Student: What surface of the target does the binder cover?

Tutor: The target is a thioredoxin family protein from Bacteroidota, possibly just one domain of it. The binder, an 84-residue minibinder, covers the cysteine-bearing loop, the start of the helix that follows, and several neighboring loops. Every structure and outcome here comes from computation, and no affinity has been measured.

Student: The target sequence is MAVSNVNDSEFNKALKTHDDVIVKYYADWCGACRLYAPIFKRLSEDKRFKKVKFLEVNIDHCPRAKGKVKIDFIPFVATFKNGELLDAMPTTQQTKTVIMLEELVRYDALIEHNYR

The starting binder is DFFKDEENREFFKLAMARAIEEGEPFGTLASASNEEIANEMLQFLDSIARELAEERGLDYKIEMVPKSEDRYELQVRFSPKSLQ

A model of the two together, with the target as the first chain:
């Protein structure tokens, strides 16, 4: 529902306790990240993604969470399904973020539907 | 091809315009994890800043500033034209 600002310990706990996690990687000095933040927040309030845990990670303060991905540059977003990295990319666009979220939520439904 | 995507270009142009309008003529827009990526980003942002500066009648400067071995900040500044 809301975006959770997490440290490394909280990040690891979130990956263990939520099936669907999306992470925005940012830094306080990053102007583009400030413009992207409201897009990410709006999506965290979207009913389509109500089961998704939205996290934001400050790359200057969270070396372990940062190390879970190869961040070329920020703003950067990653999705985790059942604690495992699913997708990761730099992004500034709502449409690309929505695609990542749709892939995240569809993964379980698609597999269950096709194999049951 | 992030640096060739027109929507990404427009996003960074908006970020620069917002910085000007908020009275922050200087600021870090983004950073890169290595110099090669930082140089690609610098070329990308330079072309955007030039376009915006021309539209607004401003001078501009953009630079890559190394902060550590794996952090290169891309900083932009817009200023009134000094050639009168």

How do they fit together?

Tutor: The binder's first helix lies against target A32, L35, T92 and Q93. Its first strand runs past target W29 and G31, while its N-terminal loop and second helix meet target F73. Each variant is compared with the incumbent, the best design so far.

Student: The first round makes A30V, in the binder's first strand. What happens?

Tutor: The modelled interface improves, and this becomes the incumbent. The alanine only grazes target W29 and I74, and the valine only grazes D72, so direct contact explains little. The pose shifts, however. Binder A15 reaches target L35, F26 reaches G31, and G27 forms a backbone hydrogen bond with G31, while the backbone bonds from binder T28 and L29 are lost. Valine suits strands and may help by resettling this one.

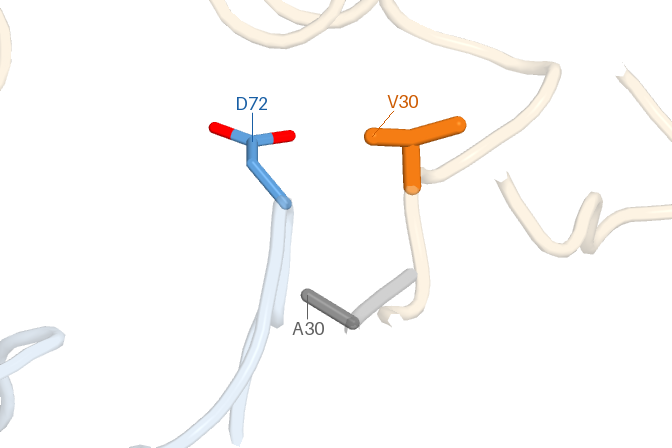
A30V beside target D72, with the old binder laid onto the new pose, the old side chain gray, the new one orange and target residues blue. Only one of the repeated predictions is pictured each time, with dashes for its possible hydrogen bonds; only those that persist from model to model count as bonds in the text.

Student: And F26V, earlier in that strand?

Tutor: It is predicted to bind worse. The phenylalanine rests against target G31 and A32, whereas valine makes no lasting contact. The pose moves, and binder G27 loses its bond to G31 as T28 and L29 take over. Such small target residues leave an exposed surface that a broad ring probably covers better.

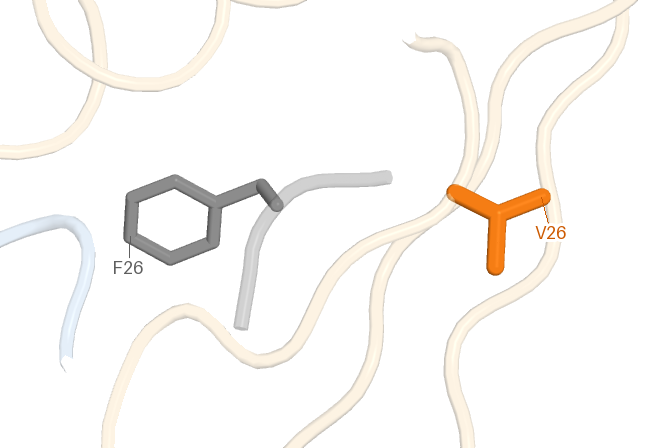
F26V, with the old binder laid onto the new pose and no target residue near enough to draw.

Student: What about E7A, G27P and R71K together?

Tutor: The calculation disfavors them. Binder A7, in the first helix, still meets target Q93, and P27 keeps the G31 bond while reaching W29. In the third strand, K71 retains the salt bridge to target D60 but loses the arginine's hydrogen bond and packing with I59. Binder L29 also leaves I59 and F73. Those losses may matter, but no single mutation can be blamed.

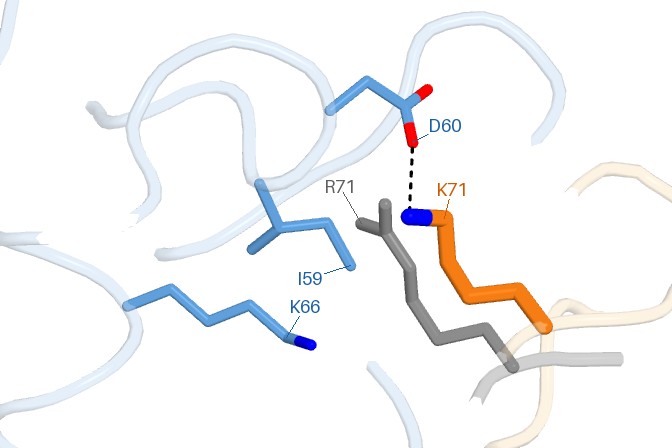
R71K with target I59, D60 and K66.

Student: How does E22R fare, in the first helix?

Tutor: It is favored by the calculation and becomes the incumbent. The glutamate has no stable target contact, and the arginine sits near target R34, which by itself should be repulsive. But binder E24 now forms a salt bridge with R34. Removing a neighboring negative charge may free E24 to pair that way, making the benefit indirect.

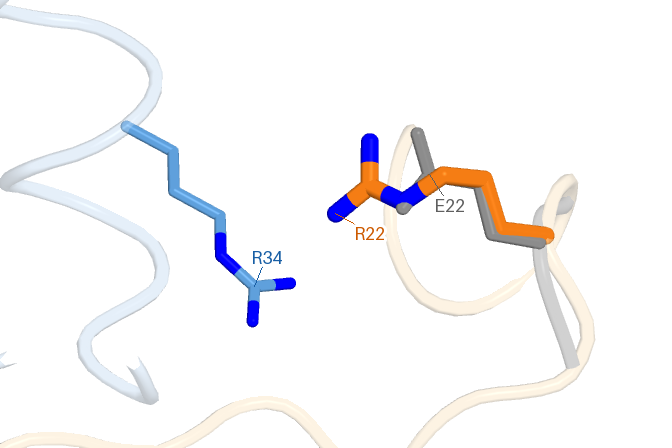
E22R with target R34.

Student: Next come F12P, R18E and R22L, all in that helix.

Tutor: The modelled interface deteriorates sharply, and the binder cannot be placed reliably. In the incumbent, F12 lies against target A32 and T92, R18 against L35, and R22 near R34. Proline lacks the backbone NH that a helix needs, so it is a plausible culprit, though the mutations are not separated.

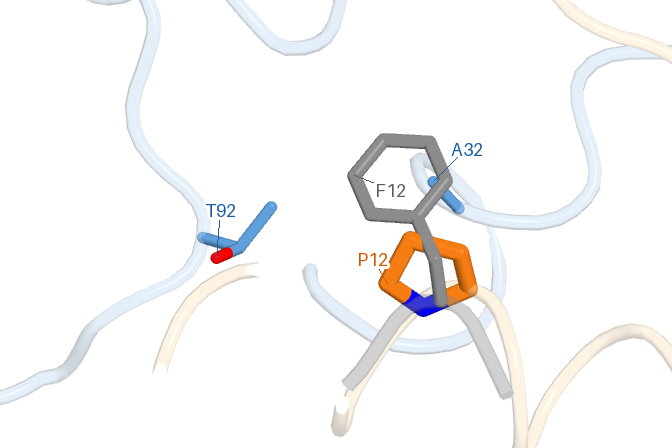
F12P with target A32 and T92, the variant laid onto the earlier design's pose.

Student: What does S31N do in the first strand?

Tutor: The prediction is essentially unchanged, so the incumbent stays. Both residues touch target D72 and bond to it backbone to backbone, which presumably leaves some freedom in the side chain. New contacts from binder F11 to target I39 and from L29 to F73 bring no clear benefit.

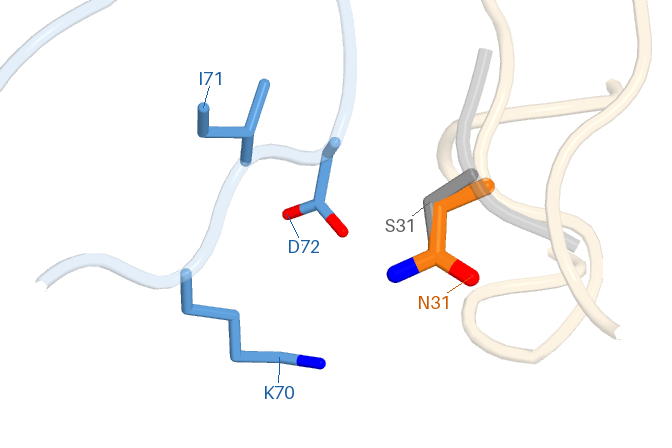
S31N with target K70, I71 and D72.

Student: And E24A, in the loop after the first helix?

Tutor: That is predicted to bind far worse. Alanine cannot keep the salt bridge with target R34 and makes no other steady contact. The pose shifts, separating binder A15 from L35 and G27 from G31, as the backbone bonds move to T28 and L29. This suggests that the charge pair helps hold the whole arrangement, and it supports our reading of E22R.

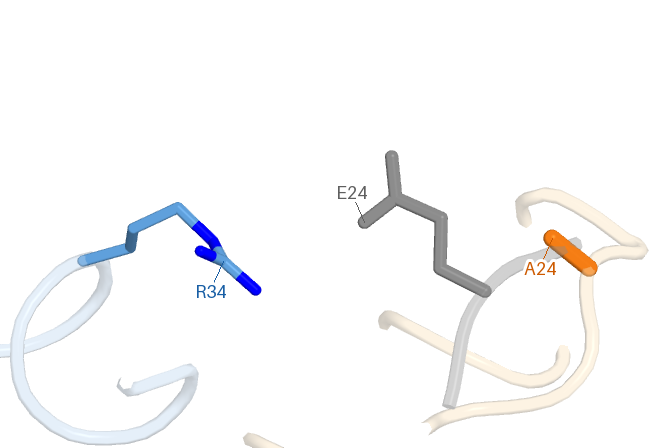
E24A with target R34.

Student: What happens with F11L, in the first helix?

Tutor: The modelled interface deteriorates. Phenylalanine spans target A32, L35, Y36 and T92, while leucine reaches only T92. Hydrophobicity alone appears insufficient, since this patch seems to need the ring's width.

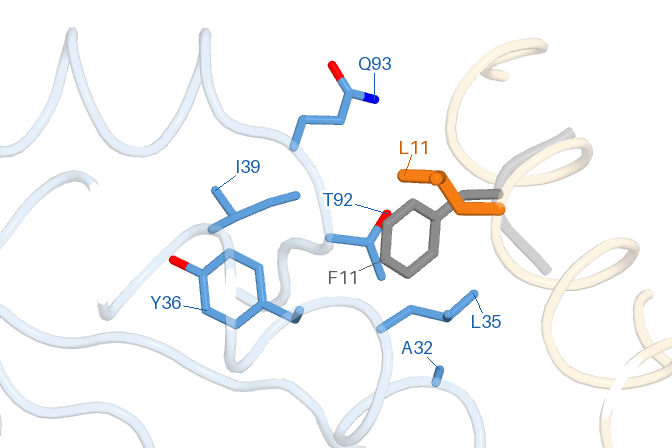
F11L with target A32, L35, Y36, I39, T92 and Q93.

Student: Suppose F11L is combined with L29R and E73L.

Tutor: The calculation strongly disfavors that, and gives no trustworthy placement. In the incumbent, binder L29 nestles among target W29, I59 and I74, and binder E73, in the third strand, touches W29. The decline exceeds that of F11L alone, so the additions probably contribute. Putting arginine's charge among nonpolar groups could be costly, but its effect is not isolated.

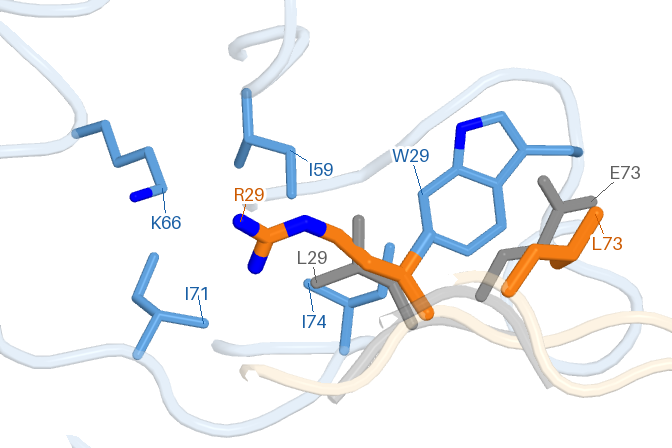
L29R and E73L with target W29, I59, K66, I71 and I74.

Student: How about F3W, S31T and R71P?

Tutor: This variant is predicted to bind worse. Binder W3, in the N-terminal loop, still meets target F73, and T31 keeps its D72 contacts while adding a hydrogen bond to the backbone of target I71. P71 gives up the arginine's contacts with I59, D60 and K66, and proline may also disturb the strand. That is a likely cost, although the mutations share one result.

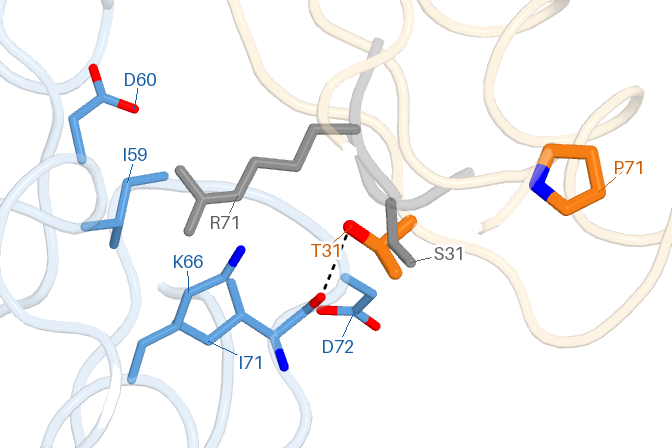
S31T and R71P with target I59, D60, K66, I71 and D72.

Student: And F11I, E24W and R71Q?

Tutor: They are disfavored as well. Binder I11, like leucine, retains only target T92. W24 merely brushes R34 in place of the salt bridge, and Q71 hydrogen-bonds to K66 but loses I59 and D60. The losses at 11 and 24 echo the single mutations there, though each one's share is unknown.

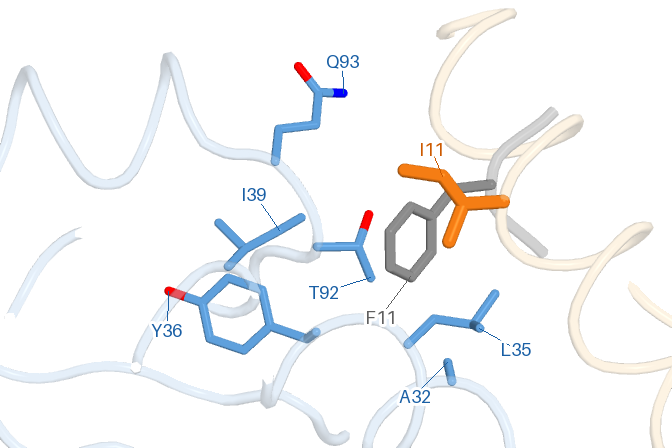
F11I with target A32, L35, Y36, I39, T92 and Q93.

Student: What about T28A, in the first strand?

Tutor: The modelled interface holds about level, and the incumbent remains. Threonine hydrogen-bonds to the backbone of target I74, while alanine just skims W29. That bond seems dispensable, perhaps because water can satisfy the same groups.

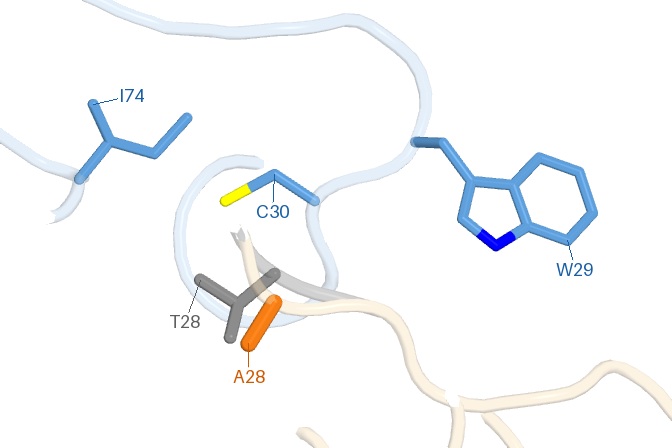
T28A with target W29, C30 and I74.

Student: And R18Q, in the first helix?

Tutor: Predicted binding hardly changes, so it is not kept. Arginine leans on target L35, and glutamine scarcely reaches it. Binder F11, L14 and A15 also cover L35, which may make this contact redundant.

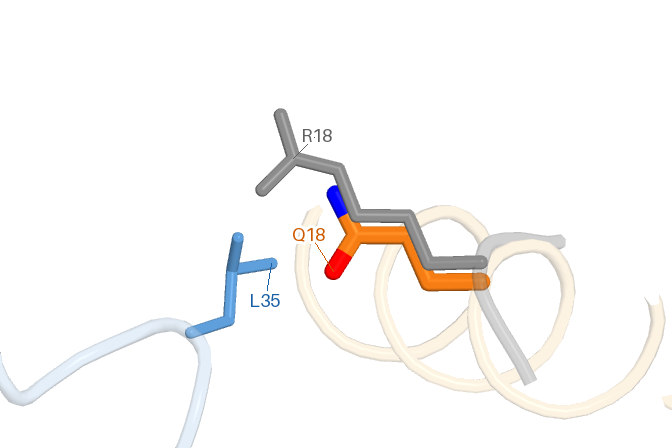
R18Q with target L35.

Student: What do F12Y, G27V and T28A do together?

Tutor: The modelled interface improves, and all three enter the incumbent. Binder Y12 keeps target A32 but loses T92. V27 preserves the G31 backbone bond and adds contact with W29, while A28 makes no lasting contact. Binder L29 gains target C30 and loses I59, and R71 loosens from I59 and K66.

T28A alone is neutral, which hints at the other mutations or the combination. Valine against tryptophan is an appealing explanation, but P27 also touches W29 in a disfavored variant, so the credit stays with the set.

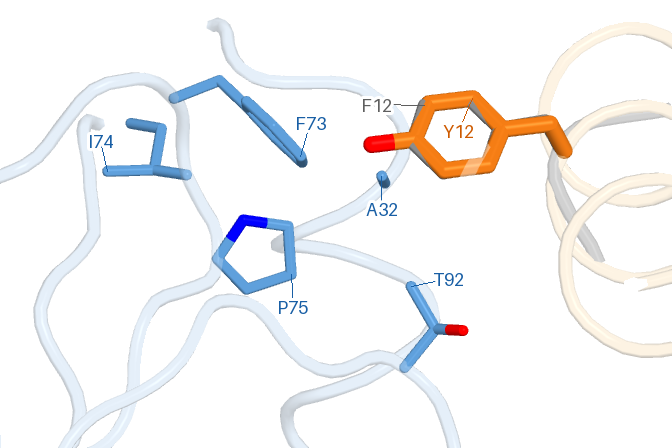
F12Y with target A32, F73, I74, P75 and T92.

Student: How does E7D fare, near the start of the first helix?

Tutor: The calculation is indifferent, and the incumbent stands. The shorter acid still touches target Q93 and adds a hydrogen bond to it through its backbone, while binder D5 loses its own bond to Q93. The exchange may simply balance out.

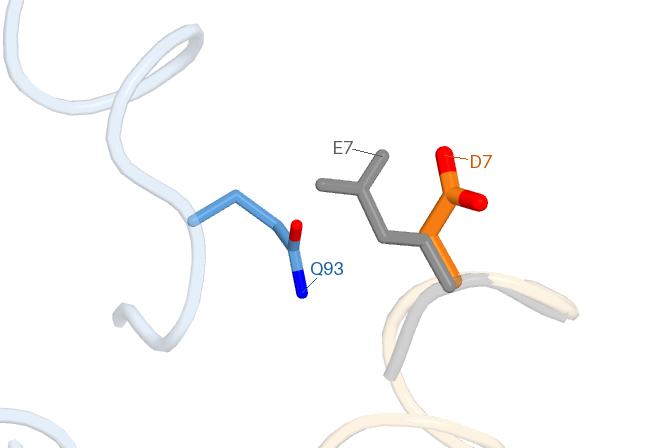
E7D with target Q93.

Student: And A15V, further along that helix?

Tutor: It is predicted to bind worse. Alanine touches target L35, and valine adds G31 and A32. However, binder F26 loses G31, V27 loses its backbone bond there, and L29 trades target A27 for W29. The branched side chain seems to crowd the strand away, and valine is also less suited to a helix.

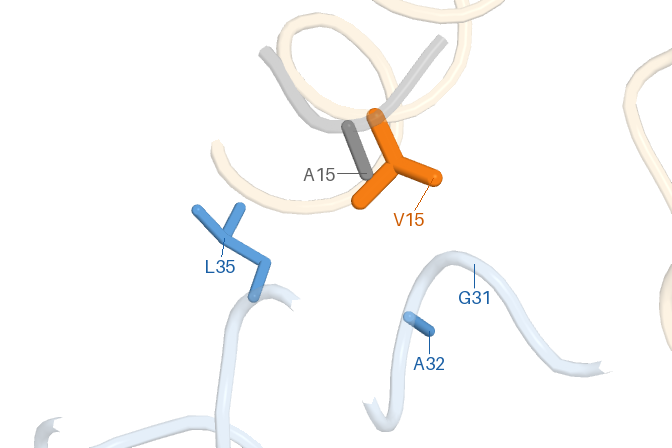
A15V with target G31, A32 and L35.

Student: What about D5F, in the N-terminal loop?

Tutor: The modelled interface is about as good as before, so nothing is carried forward. Aspartate hydrogen-bonds to target Q93 and pairs with K96, whereas phenylalanine only brushes K96. Binder E7 switches from packing against Q93 to bonding with it through its backbone. The salt bridge apparently contributes little.

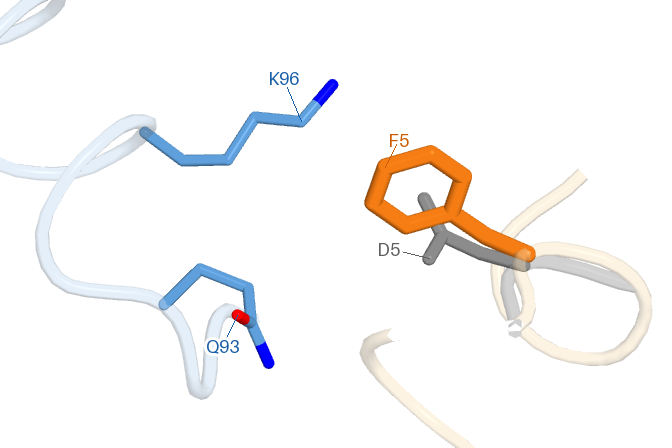
D5F with target Q93 and K96.

Student: And D5E?

Tutor: Again the prediction barely moves, and the incumbent stays. Glutamate keeps the K96 salt bridge but loses the Q93 bond, and binder E7 makes the same switch. With or without a charge, position 5 looks tolerant.

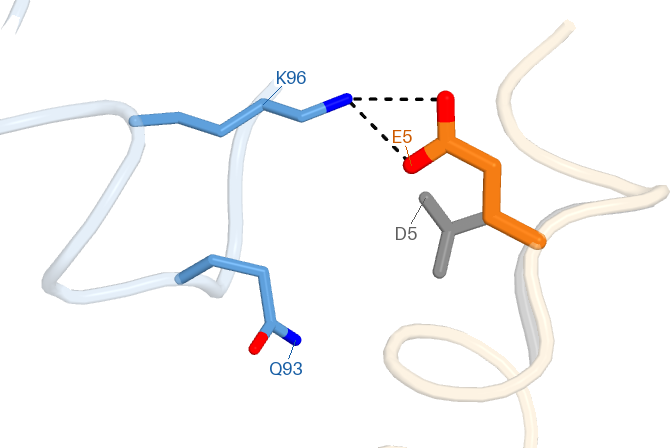
D5E with target Q93 and K96.

Student: Which design comes out best overall?

Tutor: The one carrying F12Y, E22R, G27V, T28A and A30V. It is predicted to bind far better than the start, with a confidently modelled interface. Its sequence is DFFKDEENREFYKLAMARAIERGEPFVALVSASNEEIANEMLQFLDSIARELAEERGLDYKIEMVPKSEDRYELQVRFSPKSLQ

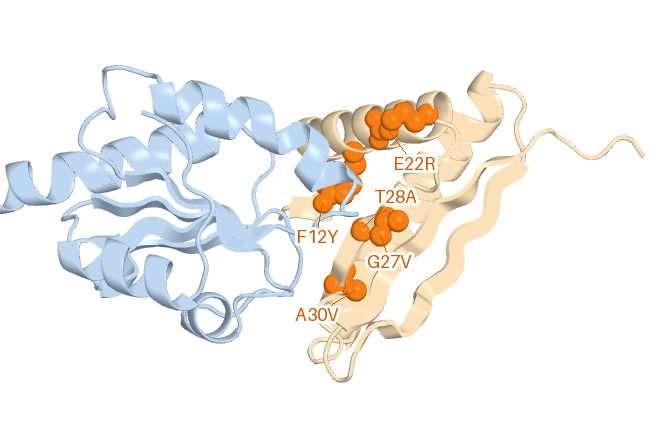
The final complex, with the target pale blue, the binder pale orange and the side chains that differ from the start as orange spheres.

Student: So what does this target want from a binder?

Tutor: The predictions favor an aromatic ring at binder 11 across target A32, L35, Y36 and T92, another at 26 over G31, and an acid at 24 to pair with R34. They prefer a small residue at 15, arginine over glutamate at 22, and valine over alanine at 30. Y12, V27 and A28 are favored as a set.

The first strand bonds through its backbone to target G31 and D72, and binder F2, F3, I37 and M41 cover target F73. Keeping the nonpolar L29 and the R71 salt bridge to target D60 looks prudent, though those positions change only alongside others. Binder positions 5, 7, 18, 28 and 31 tolerate the single mutations tried.

The calculations argue against shrinking the rings at 11 and 26, removing the charge at 24, or crowding 15, and more tentatively against proline at 12 or 71.